User: What chemical problem does this site on TipA, a bacterial transcriptional activator, pose for a 63-residue helical minibinder?
Target sequence: MATYTIREVAQRFHVQTSTLRYYEDQGLLCDVERDDAGRRVYTDSHIGRLEAIACFKHAGMSIDELKRFFAYEKDERAHIADMLELLESRHQAILKQRAALEEAYMHVLRKLHLYRDIQHSIETGAPYPDWANYDGKDFRADDQ
Starting binder: GELERAMAELQAAIATYRNFSSRMSEGEKQALKDEMDSDLSRIEALDMDVWRIVAKEVYDLLN

Model: The site mixes charged groups, including target R21, D25 and K57, with polar Q16, T17 and S18 and the aromatic ring of Y22. A binder has to cover the nonpolar parts while finding partners for the polar groups it takes out of water. The starting design, our first template, approaches with helices 2 and 3. Nothing here is measured in a lab: both the structures and the effect of each edit are computed.

User: Editing the binder with K33R, A55L and Y59Q would impair recognition of the target. True?

Model: True, recognition is predicted to suffer. In the template, K33 contacts target Q16, A55 rests on target Y22, and Y59 lies against target T19, Y22, Y23 and I63. The variant has no reliable placement. Losing the broad tyrosine ring may matter, but the three edits can't be separated.

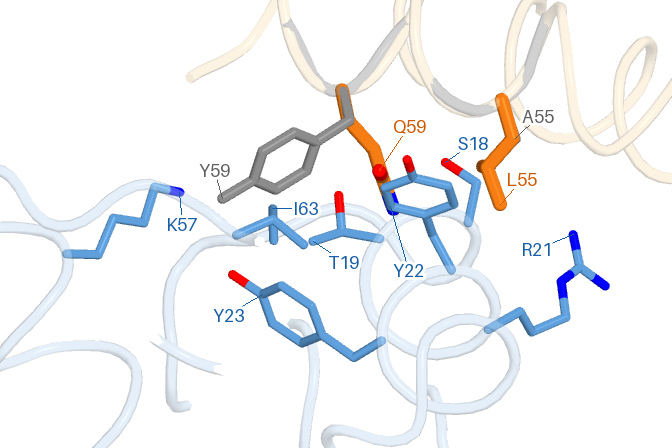
Y59Q and A55L overlaid on the template's pose near target T19, R21 and Y22, with old side chains gray, new ones orange and target residues blue. Each close-up shows one of several predicted models, with close polar atoms joined by dashes; the text follows the consensus of the predictions, so the two can differ.

User: Are Q30I, D37H and K56R tolerated without loss of affinity?

Model: No, predicted affinity falls, and the docking becomes uncertain. On helix 2, Q30 hydrogen-bonds to target Q16, and D37 to target Q16, T17 and S18. On helix 3, K56 leans on target Y22. Isoleucine's side chain can't hydrogen-bond and histidine lacks aspartate's negative charge, so the polar network plausibly suffers.

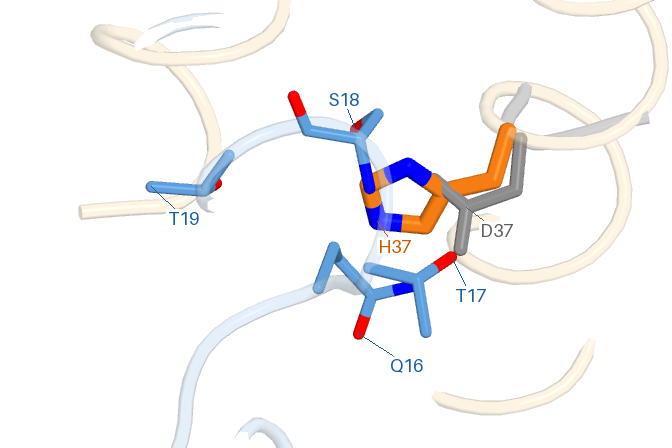
D37H overlaid on the template's pose beside target Q16, T17, S18 and T19.

User: What's the effect of M7Q with A55L on binding?

Model: Negative, as modelled. M7 on helix 1 has no steady target contact, while A55 meets target Y22. Leucine might crowd that spot in this setting, but without a dependable complex that is a guess.

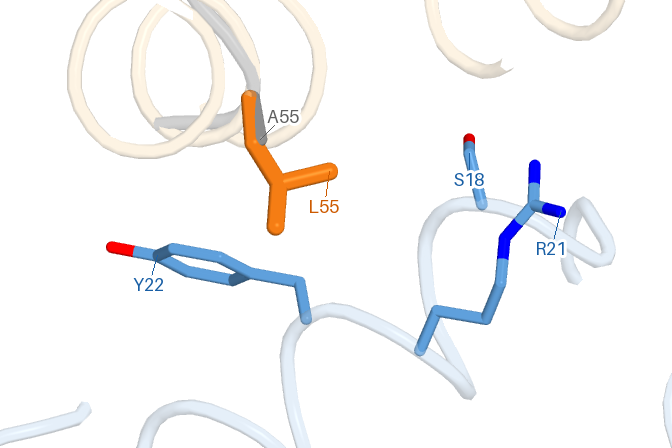
A55L overlaid on the template's pose near target S18, R21 and Y22.

User: Estimate whether D34N, A55Y and V58E improve, impair or maintain binding.

Model: They likely impair it, by the prediction, and leave the pose unresolved. D34 only grazes target Q16, and V58 target S18. The edits remove one charge, add another and put a bulky ring where alanine meets target Y22. Any of these could be responsible.

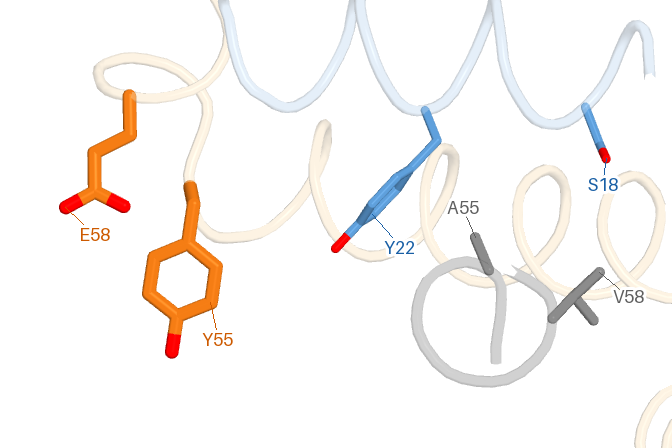
A55Y and V58E overlaid on the template's pose near target S18 and Y22.

User: How does D34T look for binding?

Model: Unremarkable, with predicted binding about the same. Threonine brushes target Q16 just as aspartate does, although binder Q30 loses its hydrogen bond to that residue. Neither that bond nor the charge at 34 seems crucial in this pose. The template stays.

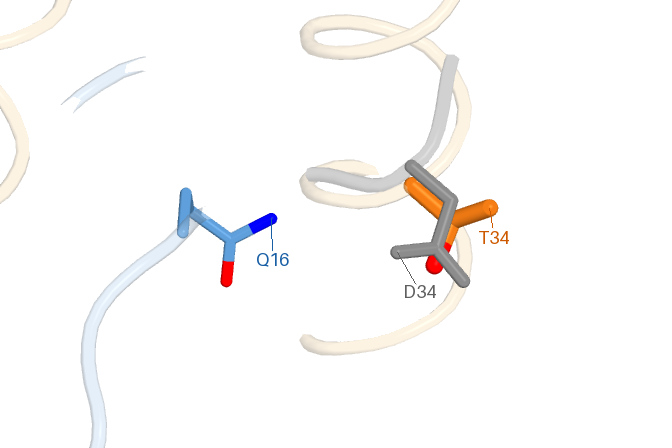
D34T beside target Q16.

User: K33H would impair recognition. True?

Model: True, the prediction is for poorer recognition. K33 packs against target Q16 and shares a backbone hydrogen bond with it, whereas the histidine variant finds no convincing pose. The shorter, stiffer side chain may not reproduce that packing.

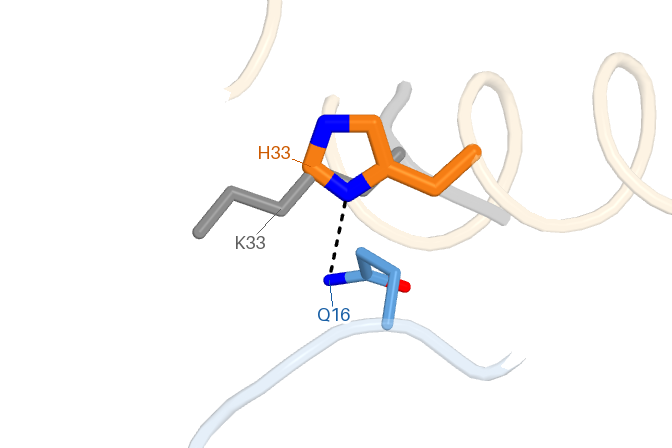
K33H beside target Q16.

User: Can the binder take W51Y and K56V without losing affinity?

Model: No, affinity is expected to drop, with no trustworthy complex. On helix 3, W51 covers target R21 and D25, and K56 reaches target Y22. Both replacements are smaller and valine suits helices poorly, so reduced packing or a less stable helix could explain it.

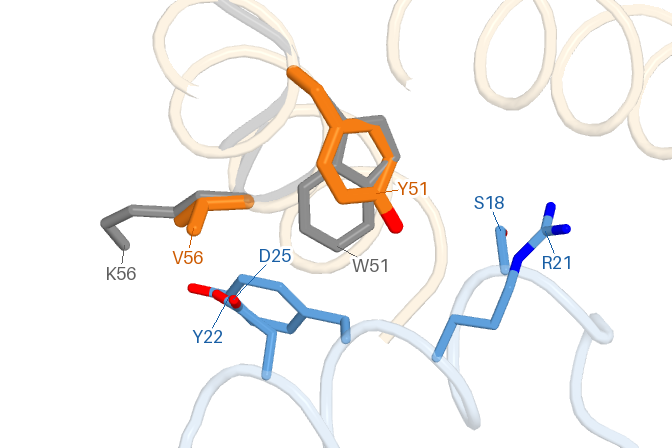
W51Y and K56V overlaid on the template's pose near target S18, R21, Y22 and D25.

User: What do D39L, W51Y and A55L together do to binding?

Model: Positive, and by a large predicted margin. The pose shifts. Where A55 touched only target Y22, L55 packs against target S18, R21, Y22 and D25. Y51 trades tryptophan's packing for hydrogen bonds to target R21 and R40. Position 39 has no steady target contact before or after.

Helix 2 changes partners too. D34 gains a salt bridge to target R7, and D37 gains a salt bridge and a backbone hydrogen bond to target R21. The hydrogen bonds from Q30 to target Q16, and from D37 to target Q16 and S18, disappear. A55L and W51Y each appeared in losing variants, so the benefit seems to depend on the combination. All three edits enter the template.

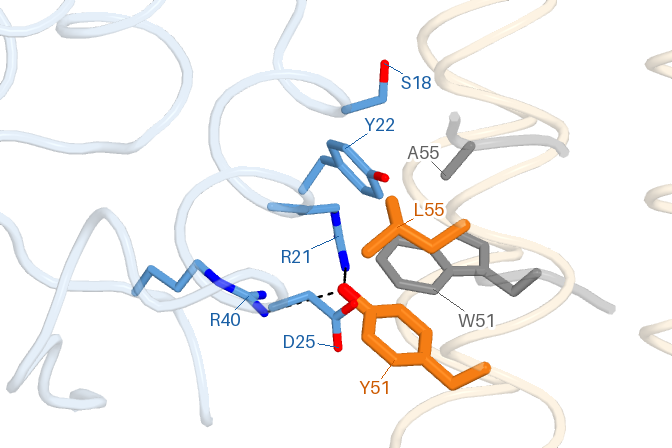
A55L and W51Y among target S18, R21, Y22, D25 and R40.

User: Would you estimate that L40Q improves, impairs or maintains binding?

Model: It likely impairs it, with a steep computed loss. L40 on helix 2 packs against target R21, and with glutamine the binder has no well-defined position. Arginine has a hydrocarbon stem as well as a charged tip, and a polar amide probably makes a poorer cushion for it.

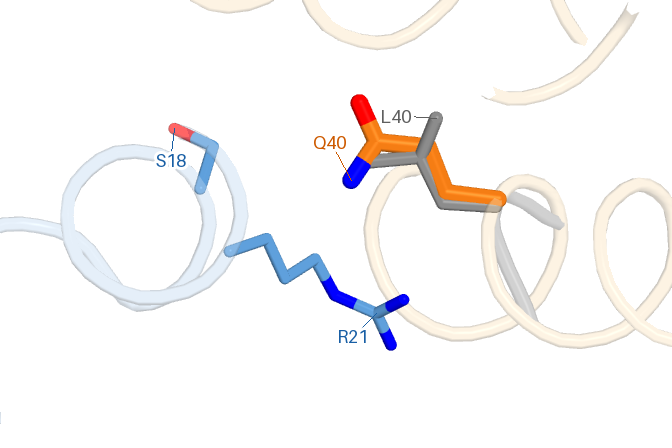
L40Q overlaid on the template's pose near target S18 and R21.

User: How do D34S and K56A look?

Model: Poor; modelled binding deteriorates sharply. S34 gives up the salt bridge to target R7, and A56 hardly reaches target Y22, where lysine packed. The pose moves and binder Y51 loses its hydrogen bond to target R21. The acid at 34 may matter more now that it has a partner, though the loss could equally come from K56A.

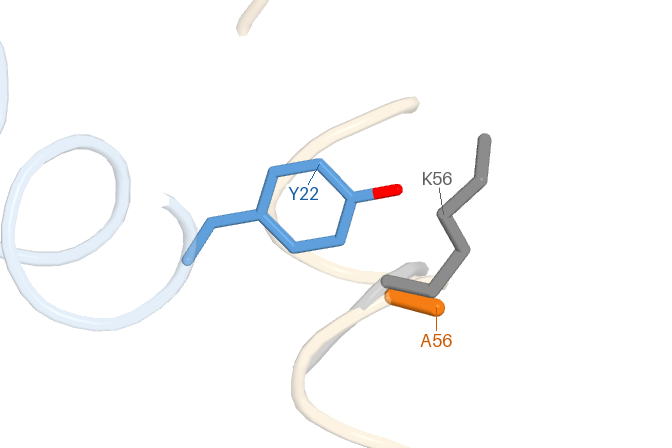
K56A beside target Y22.

User: L40M, R52K and Y59H would impair recognition. True?

Model: True, and the predicted damage is large. M40 still packs on target R21, and H59 on target T19 and Y22. However, K52 scarcely touches target D25, losing arginine's packing and salt bridge. Binder L55 also parts from target S18, and K56 from target Y22. Helix 3 appears to loosen, with R52K a suspect but not isolated.

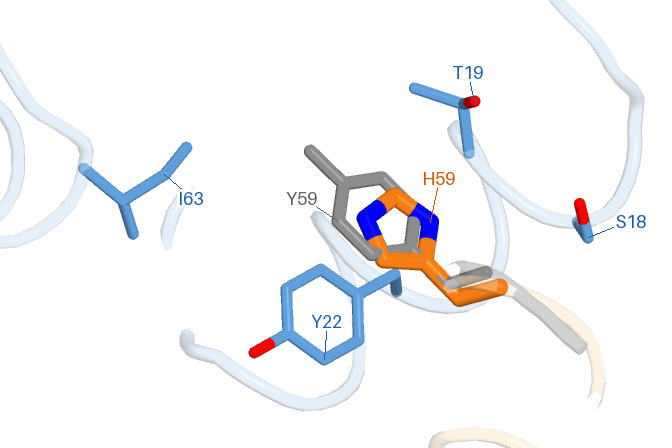
Y59H near target S18, T19, Y22 and I63.

User: Are K33Q and Y59V tolerated without loss of affinity?

Model: No, computed affinity is lower. Q33 only skims target Q16, where lysine packed. V59 keeps target Y22 but exchanges T19 for S18. Hydrogen bonds from binder Y51 to target R40 and from binder N63 to target T19 also go. Both smaller side chains may cover the site less well.

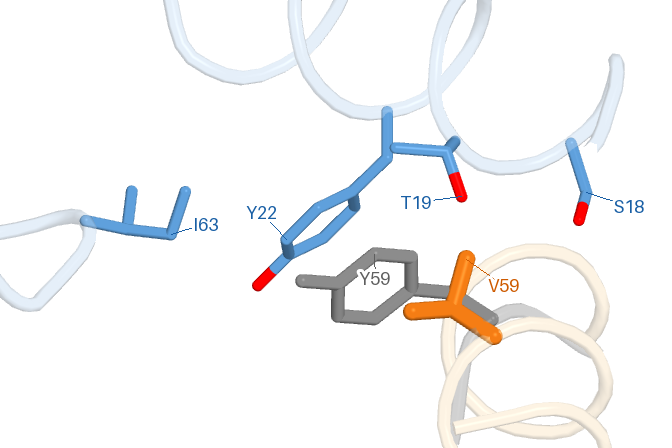
Y59V near target S18, T19, Y22 and I63.

User: What's the effect of L55E?

Model: Negative, and strongly so in the prediction. L55 sits among target S18, R21, Y22 and D25, and the glutamate variant can't be placed with any certainty. Burying a carboxylate near target D25 probably costs more than attraction to R21 could repay.

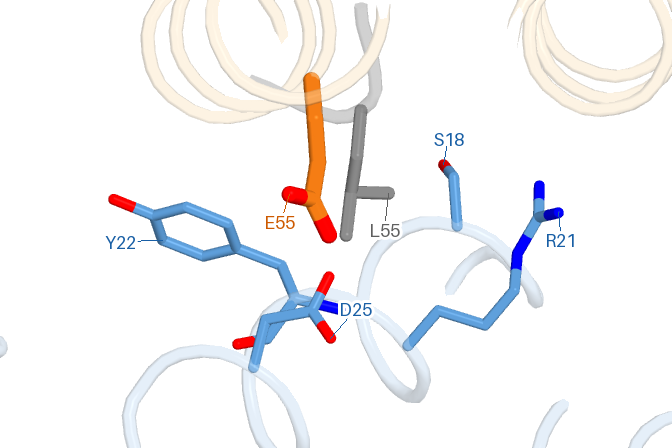
L55E among target S18, R21, Y22 and D25.

User: Estimate whether M7Q alone improves, impairs or maintains binding.

Model: It likely improves it, according to the computation. Neither methionine nor glutamine at this helix 1 position makes a steady target contact, so the contacts don't explain the gain. The same edit was in a losing pair on the starting design, but here it joins the template.

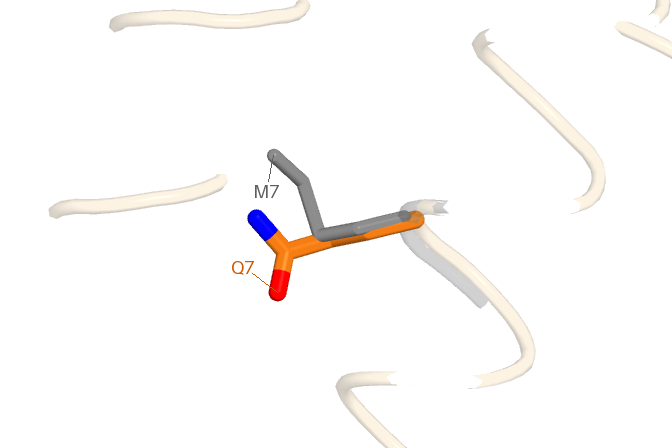
M7Q, with no target residue close enough to draw.

User: How does D37Q look for binding?

Model: Poor; predicted binding falls a long way, and no clear pose emerges. D37 hydrogen-bonds to target T17 and holds target R21 through a salt bridge and a backbone hydrogen bond. Glutamine is longer and neutral, so it probably matches neither the spacing nor the charge.

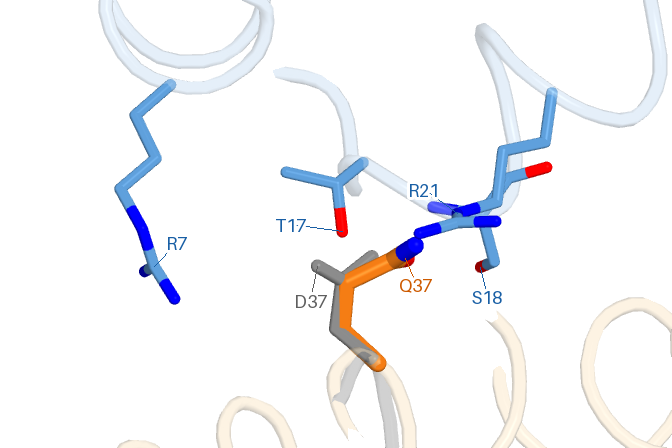
D37Q overlaid on the template's pose near target R7, T17, S18 and R21.

User: L40T would impair recognition. True?

Model: True, recognition is predicted to be much worse. Threonine loses leucine's packing on target R21. Binder S41 and Y51 also lose their hydrogen bonds to that arginine, and D37 its backbone bond. Together with L40Q, this suggests that leucine's nonpolar bulk positions R21 for its polar partners.

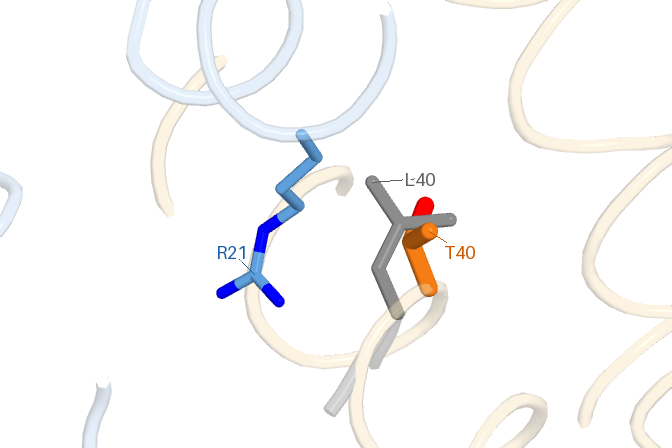
L40T beside target R21.

User: Are K33Y and N63D tolerated without loss of affinity?

Model: Yes, and predicted affinity even improves. Y33 keeps the packing on target Q16, now with a broad ring. At the binder's C-terminus, N63 makes only slight contact with target T19, whereas D63 forms a salt bridge with target K57. That charge pair is a plausible contributor, but the credit can't be divided. Both edits are kept.

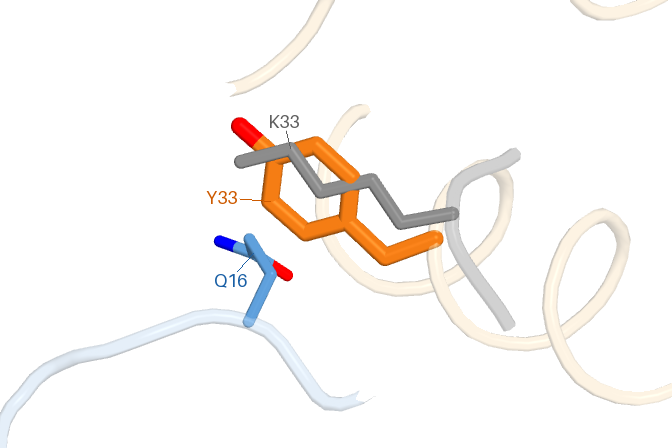
K33Y beside target Q16.

User: Which design comes out best overall?

Model: The one carrying M7Q, K33Y, D39L, W51Y, A55L and N63D. It is predicted to bind far better than the start, with a confidently modelled interface.
Final binder: GELERAQAELQAAIATYRNFSSRMSEGEKQALYDEMDSLLSRIEALDMDVYRIVLKEVYDLLD

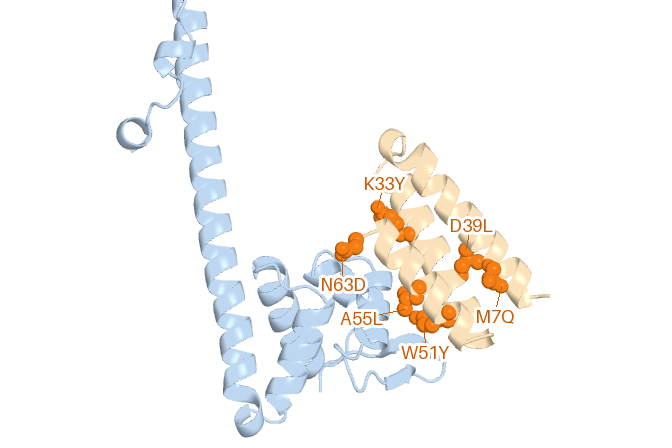
The final complex, with the target pale blue, the binder pale orange and side chains that differ from the start as orange spheres.

User: So what does this target want from a binder?

Model: The predictions favor surrounding target R21 with both nonpolar and polar partners. Binder L40 and L55 pack against it, D37 and E44 form salt bridges, and S41 and Y51 supply hydrogen bonds. Single edits give the clearest support for leucine at 40, aspartate at 37 and, in this pose, leucine over an acid at 55. That leucine helps only in the variant that also brings Y51 and L39.

Around this center, the predictions favor covering target Y22 with binder L55, K56 and Y59, and target Q16 with Y33 and L62. Charges are matched across the site: binder D34 with target R7, E44 also with target R34 and R40, R52 with target D25, and D63 with target K57. These roles are less certain, since they rest mostly on combined edits or modelled contacts alone.

The predictions disfavor polar residues at 40, a neutral replacement at 37 and a buried acid at 55. Variants that shrink the side chains at 52, 56 or 59 also fare worse, though always alongside other edits.